The target was zinc finger CHCC-type domain-containing protein.

Target sequence: MTQAIIELLAKDLNPQGGVFCPSPKADMKIWNTHPKVYLDVAHTGEAKCPYCGTVYRLKAGEVVRAGH

Starting antibody Fv, with heavy chain (HC) and light chain (LC) each numbered sequentially: VH: QVQLVQSGAEVKKPGSSVKVSCKASGYTFTDYYISWVRQAPGQGLEYLGIISPYLDYANYNEKFKGRVTITADKSTSTAYMELSSLRSEDTAVYYCAREGSYYDDDGYGMTVWGQGTMVTVSS VL: DVVMTQSPLSLPVTLGQPASISCRSSQSVDDDDGDSYLYWFQQRPGQSPRRLIYEATNRDSGVPDRFSGSGSGTDFTLKISRVEAEDVGVYYCMQDLYRPVTFGQGTKLEIK

This is the structural model for those sequences.
Amino acid sequence: MTQAIIELLAKDLNPQGGVFCPSPKADMKIWNTHPKVYLDVAHTGEAKCPYCGTVYRLKAGEVVRAGH
Amino acid sequence: QVQLVQSGAEVKKPGSSVKVSCKASGYTFTDYYISWVRQAPGQGLEYLGIISPYLDYANYNEKFKGRVTITADKSTSTAYMELSSLRSEDTAVYYCAREGSYYDDDGYGMTVWGQGTMVTVSS
Amino acid sequence: DVVMTQSPLSLPVTLGQPASISCRSSQSVDDDDGDSYLYWFQQRPGQSPRRLIYEATNRDSGVPDRFSGSGSGTDFTLKISRVEAEDVGVYYCMQDLYRPVTFGQGTKLEIK
């Protein structure tokens, strides 16, 4: 299993505190192509894609406003 | 011709487990995700989880976490769903479905479905 | 979980007349590019579900052009311009942008 970890700044999150996978910058291969899926990062500081297993994690020290 | 063929109907007692197979043909098995969905008699559809056969990586609906296991065997092009600690409310038809690929102009979503496997849980 | 609410749940229709099925989601199922992750399935009596519409508006290959999907955000519609006998069955909407994947309750289409 290939597991990528993408570190995020608070500004990389949308206003609701999440991101989409795959990333717009991802070089997708046929074996890891999948539909876009929403990942809630702000709640616990990280989320794992249900398709490809990519982990999106807030970099240490980043602060996200509560409210979403 | 793309096809998913599931194992036959099962009658189980409460507390036991069931393992349903889903054999794929007509395409490259490892290029596509397989989802599992169930339908209780006269009821709607309920998502169980998904597997990447290439990555051998499964993700589950939290409602079933701890009871459902989804696996794939690349050598036989077969996905499996196992549900443990069965209860009467687990009586349903269980479907496997293939996700559309990024390569397909037909888009994503559950494009090809198996014929369904009836699982009856009764005392 | 994203709740998908269909109306009506029962839809008796006269042959040759139009039919319309609504699906509403408890939150937007559009991604950041505005693409809707909303799907329509048909389940004929005794059969597996069949995809009719993907990404809200796109008709699947082999689906008659009397079927159309519309909507965005939280409000979606499946229309059948002229109902035929073969259209009898249950219709489901589904979203897969958020986990878990969720379906509407189903709309049973019957011929009067």
């Amino acid at each position: 299993m290939t597991q990528a970890i993408i570190e995020l700044l608070a500004k990389d999150l949308n206003p609701q505190g999440g991101v989409f996978c795959p990333s717009p910058k991802a070089d997708m291969k046929i074996w890891n192509t999948h539909p876009k899926v929403y990942l809630d990062v702000a709640h616990t500081g990280e989320a794992k894609c249900p398709y490809c297993g990519t982990v999106y994690r807030l970099k240490a020290g980043e602060v996200v406003r509560a409210g979403h | 011709q793309v096809q998913l063929v599931q194992s036959g109907a099962e009658v189980k007692k409460p507390g036991s487990s069931v393992k349903v197979s889903c054999k794929a043909s007509g395409y490259t098995f490892t290029d596509y995700y397989i989802s599992w969905v169930r339908q209780a008699p006269g009821q709607g559809l309920e998502y169980l989880g998904i597997i990447s056969p290439y990555l051998d990586y499964a993700n589950y609906n939290e409602k079933f976490k701890g009871r459902v296991t989804i696996t794939a065997d690349k050598s036989t092009s077969t996905a499996y769903m196992e549900l443990s600690s069965l209860r009467s409310e687990d009586t349903a038809v269980y479907y496997c479905a293939r996700e559309g690929s990024y390569y397909d102009d037909d888009g994503y979503g559950m494009t090809v479905w198996g014929q369904g496997t009836m699982v009856t849980v009764s005392s | 979980d994203v709740v998908m609410t269909q109306s009506p749940l029962s839809l008796p229709v006269t042959l040759g007349q139009p039919a319309s099925i609504s699906c509403r989601s408890s939150q937007s199922v559009d991604d950041d590019d505005g693409d809707s992750y909303l799907y329509w399935f048909q389940q004929r009596p005794g059969q597996s579900p069949r995809r009719l519409i993907y990404e809200a508006t796109n008709r699947d290959s082999g689906v008659p052009d009397r079927f159309s999907g519309s909507g965005s955000g939280t409000d979606f519609t499946l229309k059948i311009s002229r109902v035929e006998a073969e259209d009898v069955g249950v219709y489901y909407c589904m979203q897969d942008l958020y986990r878990p994947v969720t379906f509407g309750q189903g709309t049973k289409l019957e011929i009067k």

Nothing was measured at the bench; all structures and effects on binding were predicted.

Round 1 made the swaps HC Y102Q and LC Y98M, which, per the model, probably did not alter affinity. The methionine lay against target Y38 as the tyrosine had. The glutamine only grazed target T33, where the ring had packed, and HC Y103 left target I30. Those heavy-chain contacts seemed to matter little, and the starting sequence remained the working design.

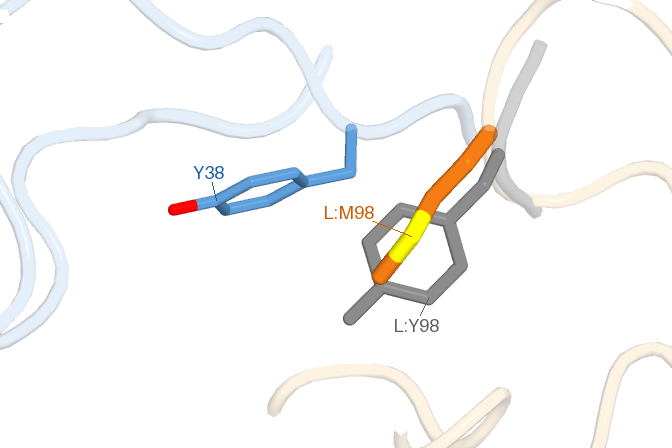
LC Y98M beside target Y38, with the old side chain gray, the new one orange and the target blue. These views use one predicted model apiece and draw its polar contacts as dashes; a bond that most other predictions lack is treated as absent in the text.

Round 2 combined HC D31Y, HC Y33W, HC Y108F and LC D31A, and this form was predicted to perform worse than the working design. HC D31 had rested on target I30, HC Y33 on target H34 and Y51, and HC Y108 on target H34 and P35. LC D31 had touched target F20 and formed a salt bridge with K36, which alanine could not do. The variant could not be placed reliably, so no single swap could be blamed.

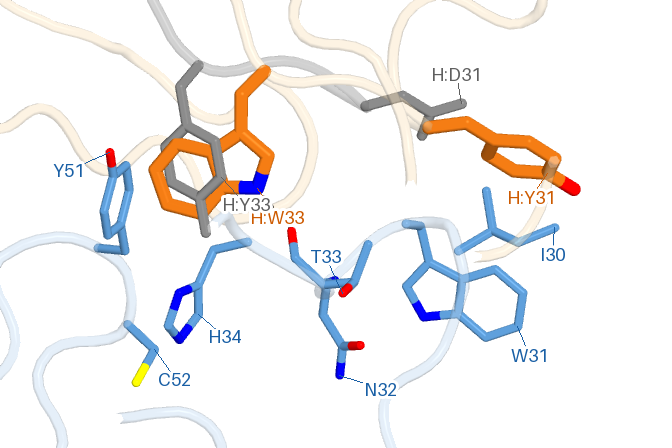
HC Y33W and HC D31Y near target I30, W31, H34 and Y51.

Round 3 brought HC Y54K, HC Y108H, LC D31L and LC R99A, flagged by the model as probably far looser. No trustworthy binding mode emerged. The swaps removed the tyrosines lying on target W31 and on H34 and P35, the charge paired with target K36, and the arginine hydrogen-bonded to target Y51. Losses spread so widely may have left too little to hold the Fv.

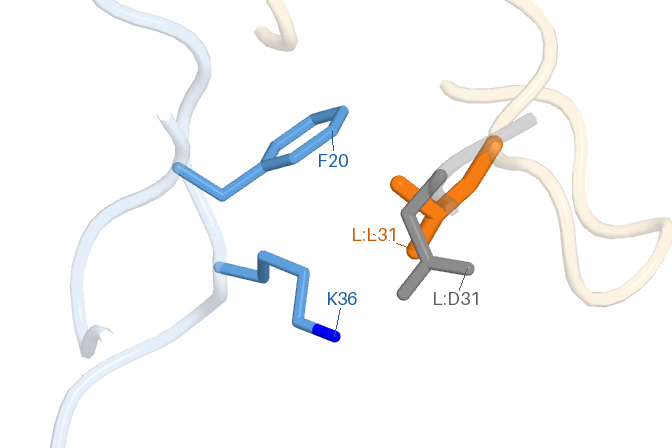
LC D31L beside target F20 and K36.

Round 4 tried HC Y57D, HC Y108P, LC D31Y and LC D96Y, which by the model's estimate probably lowered affinity greatly. HC Y57 had covered target M1, K48 and P50 through G53, and hydrogen-bonded to the C49 backbone. A short, charged aspartate was unlikely to replace that surface, and proline may have distorted the third heavy loop. With the variant's placement uncertain, both ideas remained inferences.

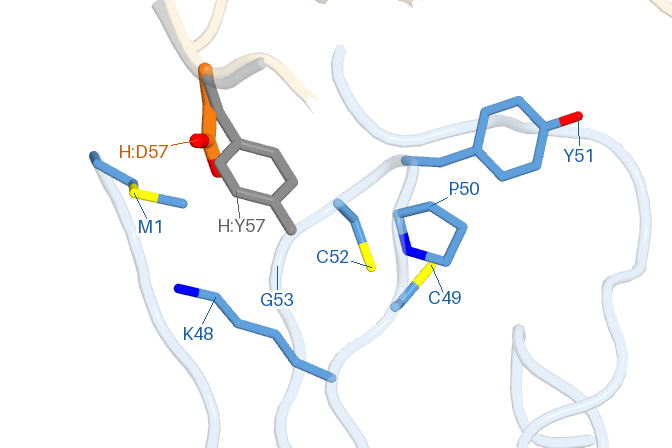
HC Y57D laid onto the earlier design's pose, with target M1 and K48 through G53.

Round 5 paired LC Y37L with LC L97I, a form predicted to perform better against the target. Leucine still reached target K36. Isoleucine kept the packing on target F20 and the main-chain hydrogen bond with Y38, but gave up V37. Elsewhere, HC L55 left target W31, HC Y57 left target M1, and LC D31 lost its salt bridge. The contacts did not explain the gain. Both swaps entered the working design.

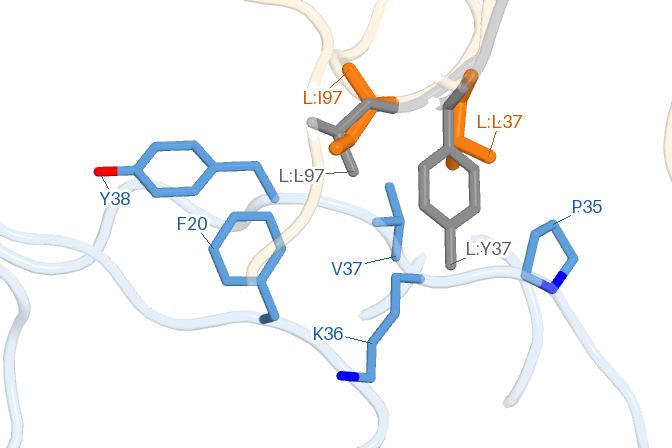
LC L97I and LC Y37L with target F20, K36, V37 and Y38.

Round 6 tested LC V101P, and the prediction flagged it as probably looser. Neither residue made steady contact with the target, and LC D96 even gained a hydrogen bond to target Y51. The cost was presumably indirect, perhaps from proline constraining the base of the third light loop. Valine stayed.

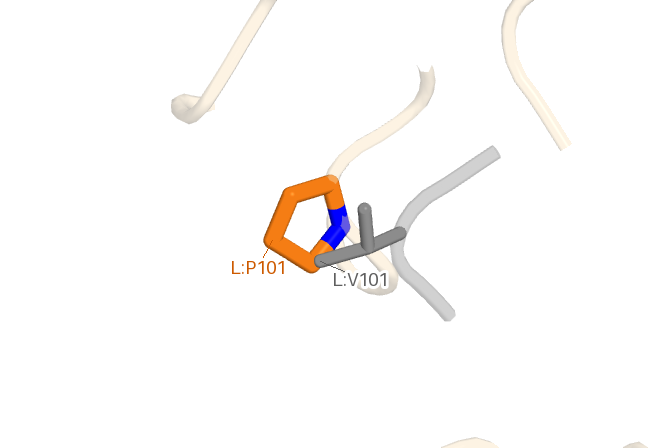
LC V101P, with no target residue near enough to draw.

Round 7 made LC R99Y, which, per the model, probably boosted affinity. Arginine had touched target V37, P50 and Y51 and hydrogen-bonded to Y51; tyrosine kept only the packing on P50 and Y51. HC Y33 gained a hydrogen bond to the target W31 backbone, HC Y54 reached target I30 and HC L55 regained W31, while HC Y57 released target K48, C49 and P50. A ring may have suited the proline and tyrosine surface better than a flexible cation, or the benefit may have come from the heavy chain resettling. The swap was kept.

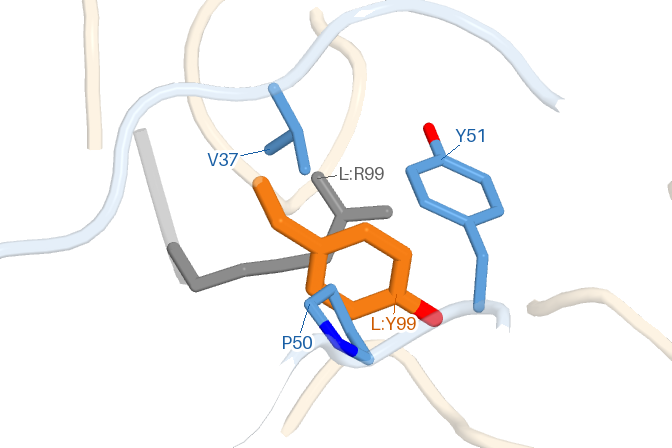
LC R99Y against target V37, P50 and Y51.

Round 8 combined HC Y33D, HC Y54D, LC D96N and LC Y98F, a form computed to perform far worse than the working design. The light-chain positions kept much the same contacts. HC D33, however, lost the bond to target W31 and only skimmed T33, H34 and Y51, while HC D54 abandoned target I30 and W31. Putting small carboxylates against this largely aromatic, nonpolar patch looked the likeliest cause.

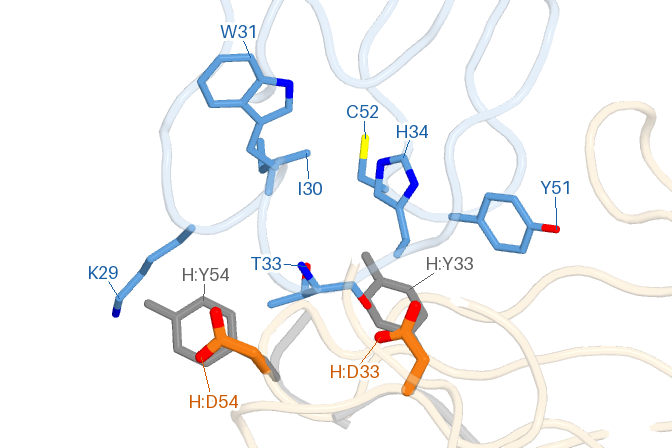
HC Y33D and HC Y54D near target I30, W31, H34 and Y51.

Round 9 introduced LC D96M and LC I97Y, flagged in the calculation as probably looser. Methionine packed on target P35, which aspartate had hardly reached, and tyrosine added packing on target Y38 while keeping the main-chain bond. In exchange, HC E99 lost target P35, LC L37 lost target K36, and HC N59 lost a hydrogen bond to the target P50 backbone. The larger side chains may have crowded out their neighbours.

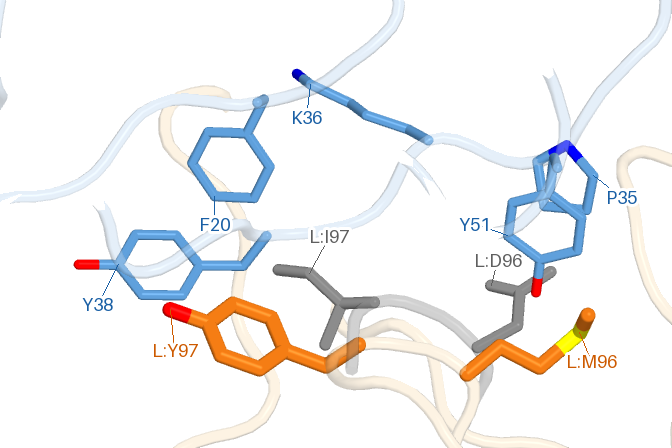
LC I97Y and LC D96M with target F20, P35, K36 and Y38.

Round 10 made HC L55K and HC S101G, and the model indicated that affinity probably fell sharply. Leucine had spanned target W31 and C52, whereas lysine held only C52. HC Y33 also lost its bond to W31. HC position 101 scarcely met target T33 either way. Charge beside a nonpolar patch, a floppier loop, or both could have been responsible.

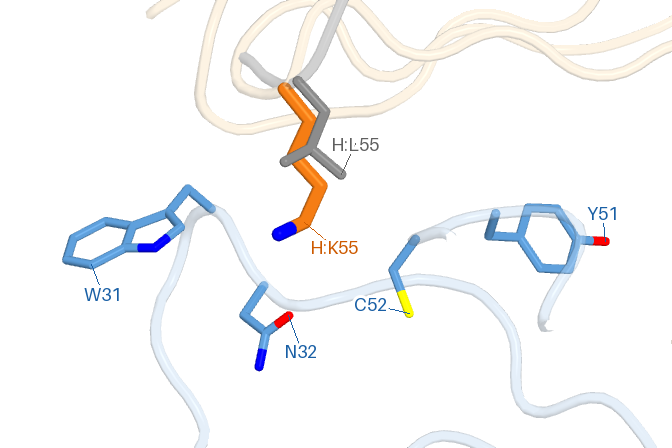
HC L55K near target W31, Y51 and C52.

Round 11 combined HC Y102E, LC D32Y, LC D60A and LC Y98F, and this form was predicted to outperform the working design. LC Y32 traded a salt bridge with target K36 for a hydrogen bond, kept F20, and added packing on P24 and K36. HC E102 gave up the tyrosine's contacts with target M28 and T33, LC F98 stayed on target Y38, and LC position 60 made no steady contact. HC Y33 gained a bond to the target Y51 backbone, while LC D33 lost its bridge to target K36. The broader footprint of LC Y32 was a plausible explanation, though it was not isolated. All four swaps were carried forward.

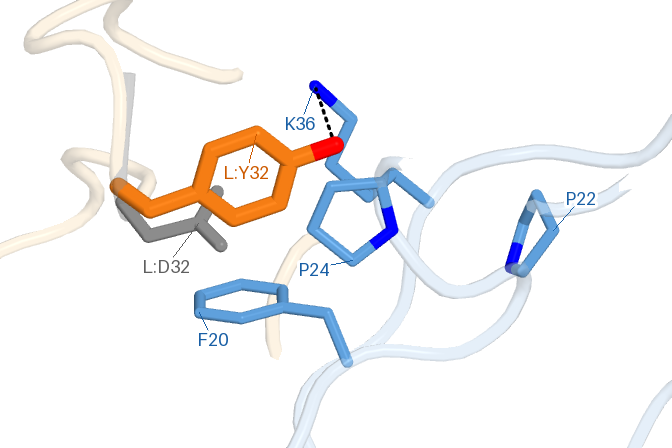
LC D32Y among target F20, P22, P24 and K36.

Round 12 tested HC Y33V alone, which the model flagged as probably far looser. Tyrosine had packed on target H34 and Y51 and hydrogen-bonded to the backbones of W31 and Y51. Valine retained only H34, and HC Y108 slipped off target T33 and H34. This suggested that the site needed the reach of the ring and probably its hydroxyl.

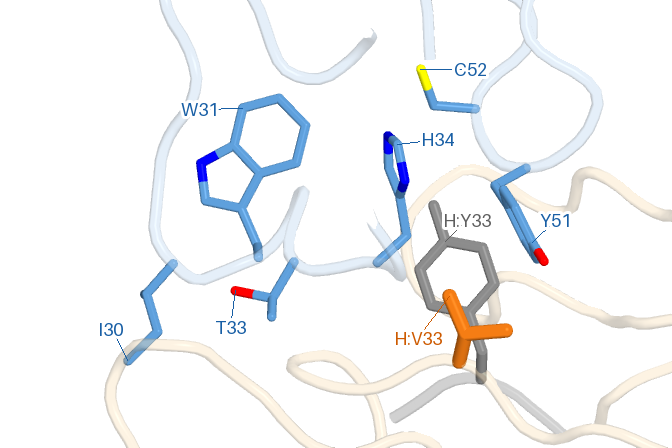
HC Y33V near target W31, H34 and Y51.

Round 13 brought HC Y57W, HC Y103T, HC Y108S and LC F98Y, which, per the model, probably cut affinity greatly. Tryptophan kept the old contacts and added target P50, threonine moved from target T33 to M28, and LC Y98 stayed on target Y38. Serine lost the whole footprint of HC Y108 on target T33, H34 and P35. That seemed the likeliest cost, and a new salt bridge from HC E102 to target K36 did not rescue the variant.

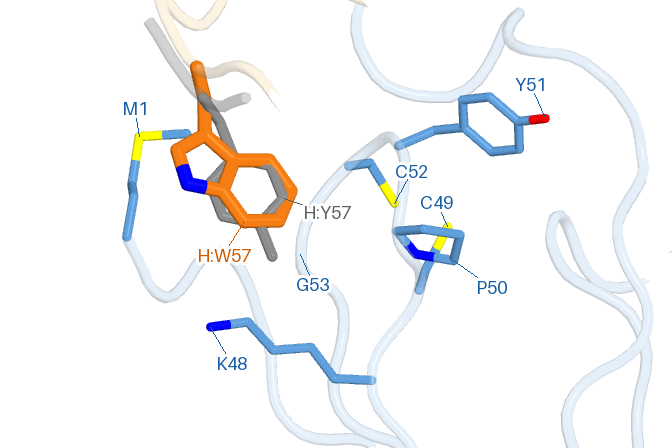
HC Y57W beside target M1 and K48 through G53.

Round 14 paired HC I50L with LC D31F, a form expected to perform far worse than the working design. Leucine still met target Y51. Phenylalanine packed on target F20 and K36 but could not form the salt bridge, and LC Y32 and HC Y33 lost their bonds to target K36 and W31, respectively. LC D33 and LC D35 bridged to K36 instead, so the exact placement of the charge may have mattered, although the changed shape at HC position 50 could also have contributed.

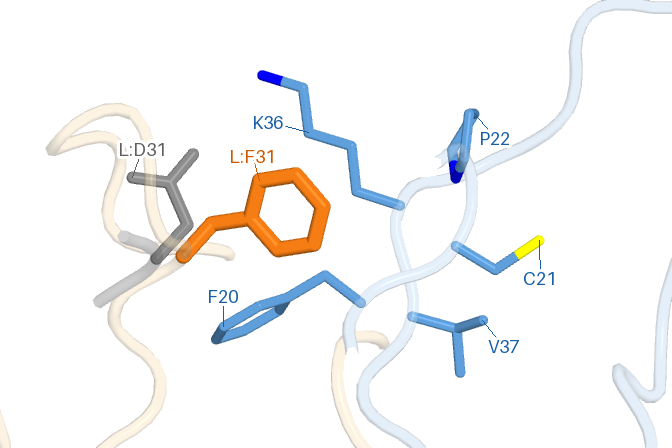
LC D31F near target F20, P22 and K36.

Round 15 made LC D96T, LC I97L, LC F98Y and LC Y99F, flagged by the prediction as probably looser. Local contacts were preserved, and leucine added packing on target V37 and Y38. Across the interface, however, HC Y33 lost its bonds to the target W31 and Y51 backbones, and HC Y54 left target I30. Those losses may have outweighed new heavy-chain contacts along target M28 to I30. None of the swaps was kept.

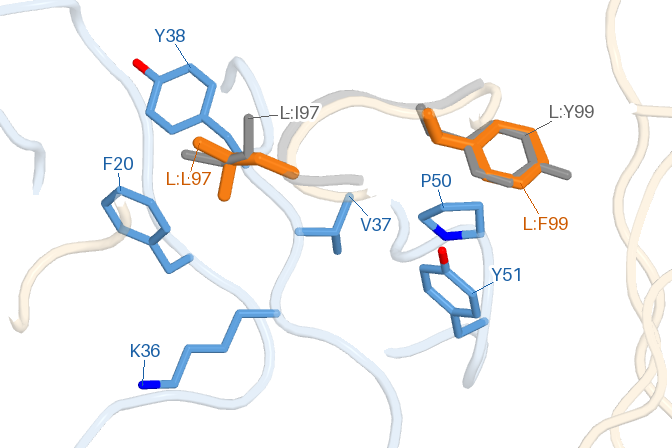
LC I97L and LC Y99F with target F20, V37, Y38, P50 and Y51.

The best design was the one from round 11, carrying HC Y102E and LC D32Y, Y37L, D60A, L97I, Y98F and R99Y. It was predicted to bind far better than the start, with a confidently modelled interface.

Final sequence: VH: QVQLVQSGAEVKKPGSSVKVSCKASGYTFTDYYISWVRQAPGQGLEYLGIISPYLDYANYNEKFKGRVTITADKSTSTAYMELSSLRSEDTAVYYCAREGSEYDDDGYGMTVWGQGTMVTVSS VL: DVVMTQSPLSLPVTLGQPASISCRSSQSVDDYDGDSLLYWFQQRPGQSPRRLIYEATNRASGVPDRFSGSGSGTDFTLKISRVEAEDVGVYYCMQDIFYPVTFGQGTKLEIK

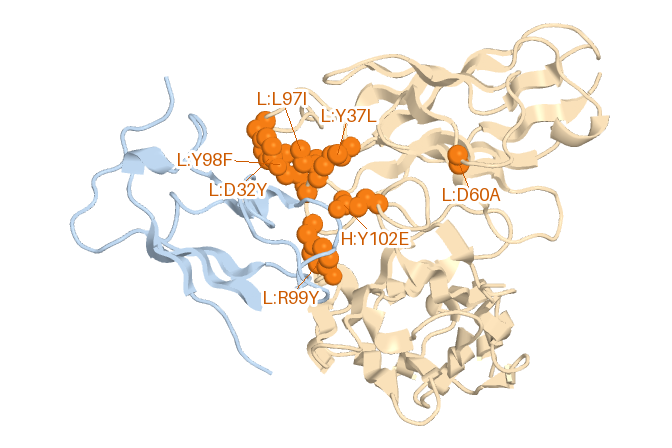
The final complex, with the target pale blue, the binder pale orange and side chains that differ from the start as orange spheres.

Overall, the predictions favored aromatic and nonpolar side chains over the target's loops. HC Y33 had the clearest support, packing on target H34 and Y51 while bonding to exposed backbone. Tyrosine was also preferred to arginine at LC position 99, against target P50 and Y51. Grouped swaps suggested keeping HC Y54 and HC L55 on target W31, and HC Y108 on target T33 to P35, while HC Y57 covered the loop around target C52.

Around target F20 and K36, the favored arrangement was an acid at LC position 31 beside a tyrosine at 32. LC I97 supplied a main-chain bond to target Y38, and LC position 98 and HC position 102 appeared tolerant. The predictions went against variants that shortened the central tyrosines, put charge near target W31, replaced LC D31, enlarged LC positions 96 and 97 together, or placed proline at LC position 101. Added contacts alone were a poor guide to predicted affinity.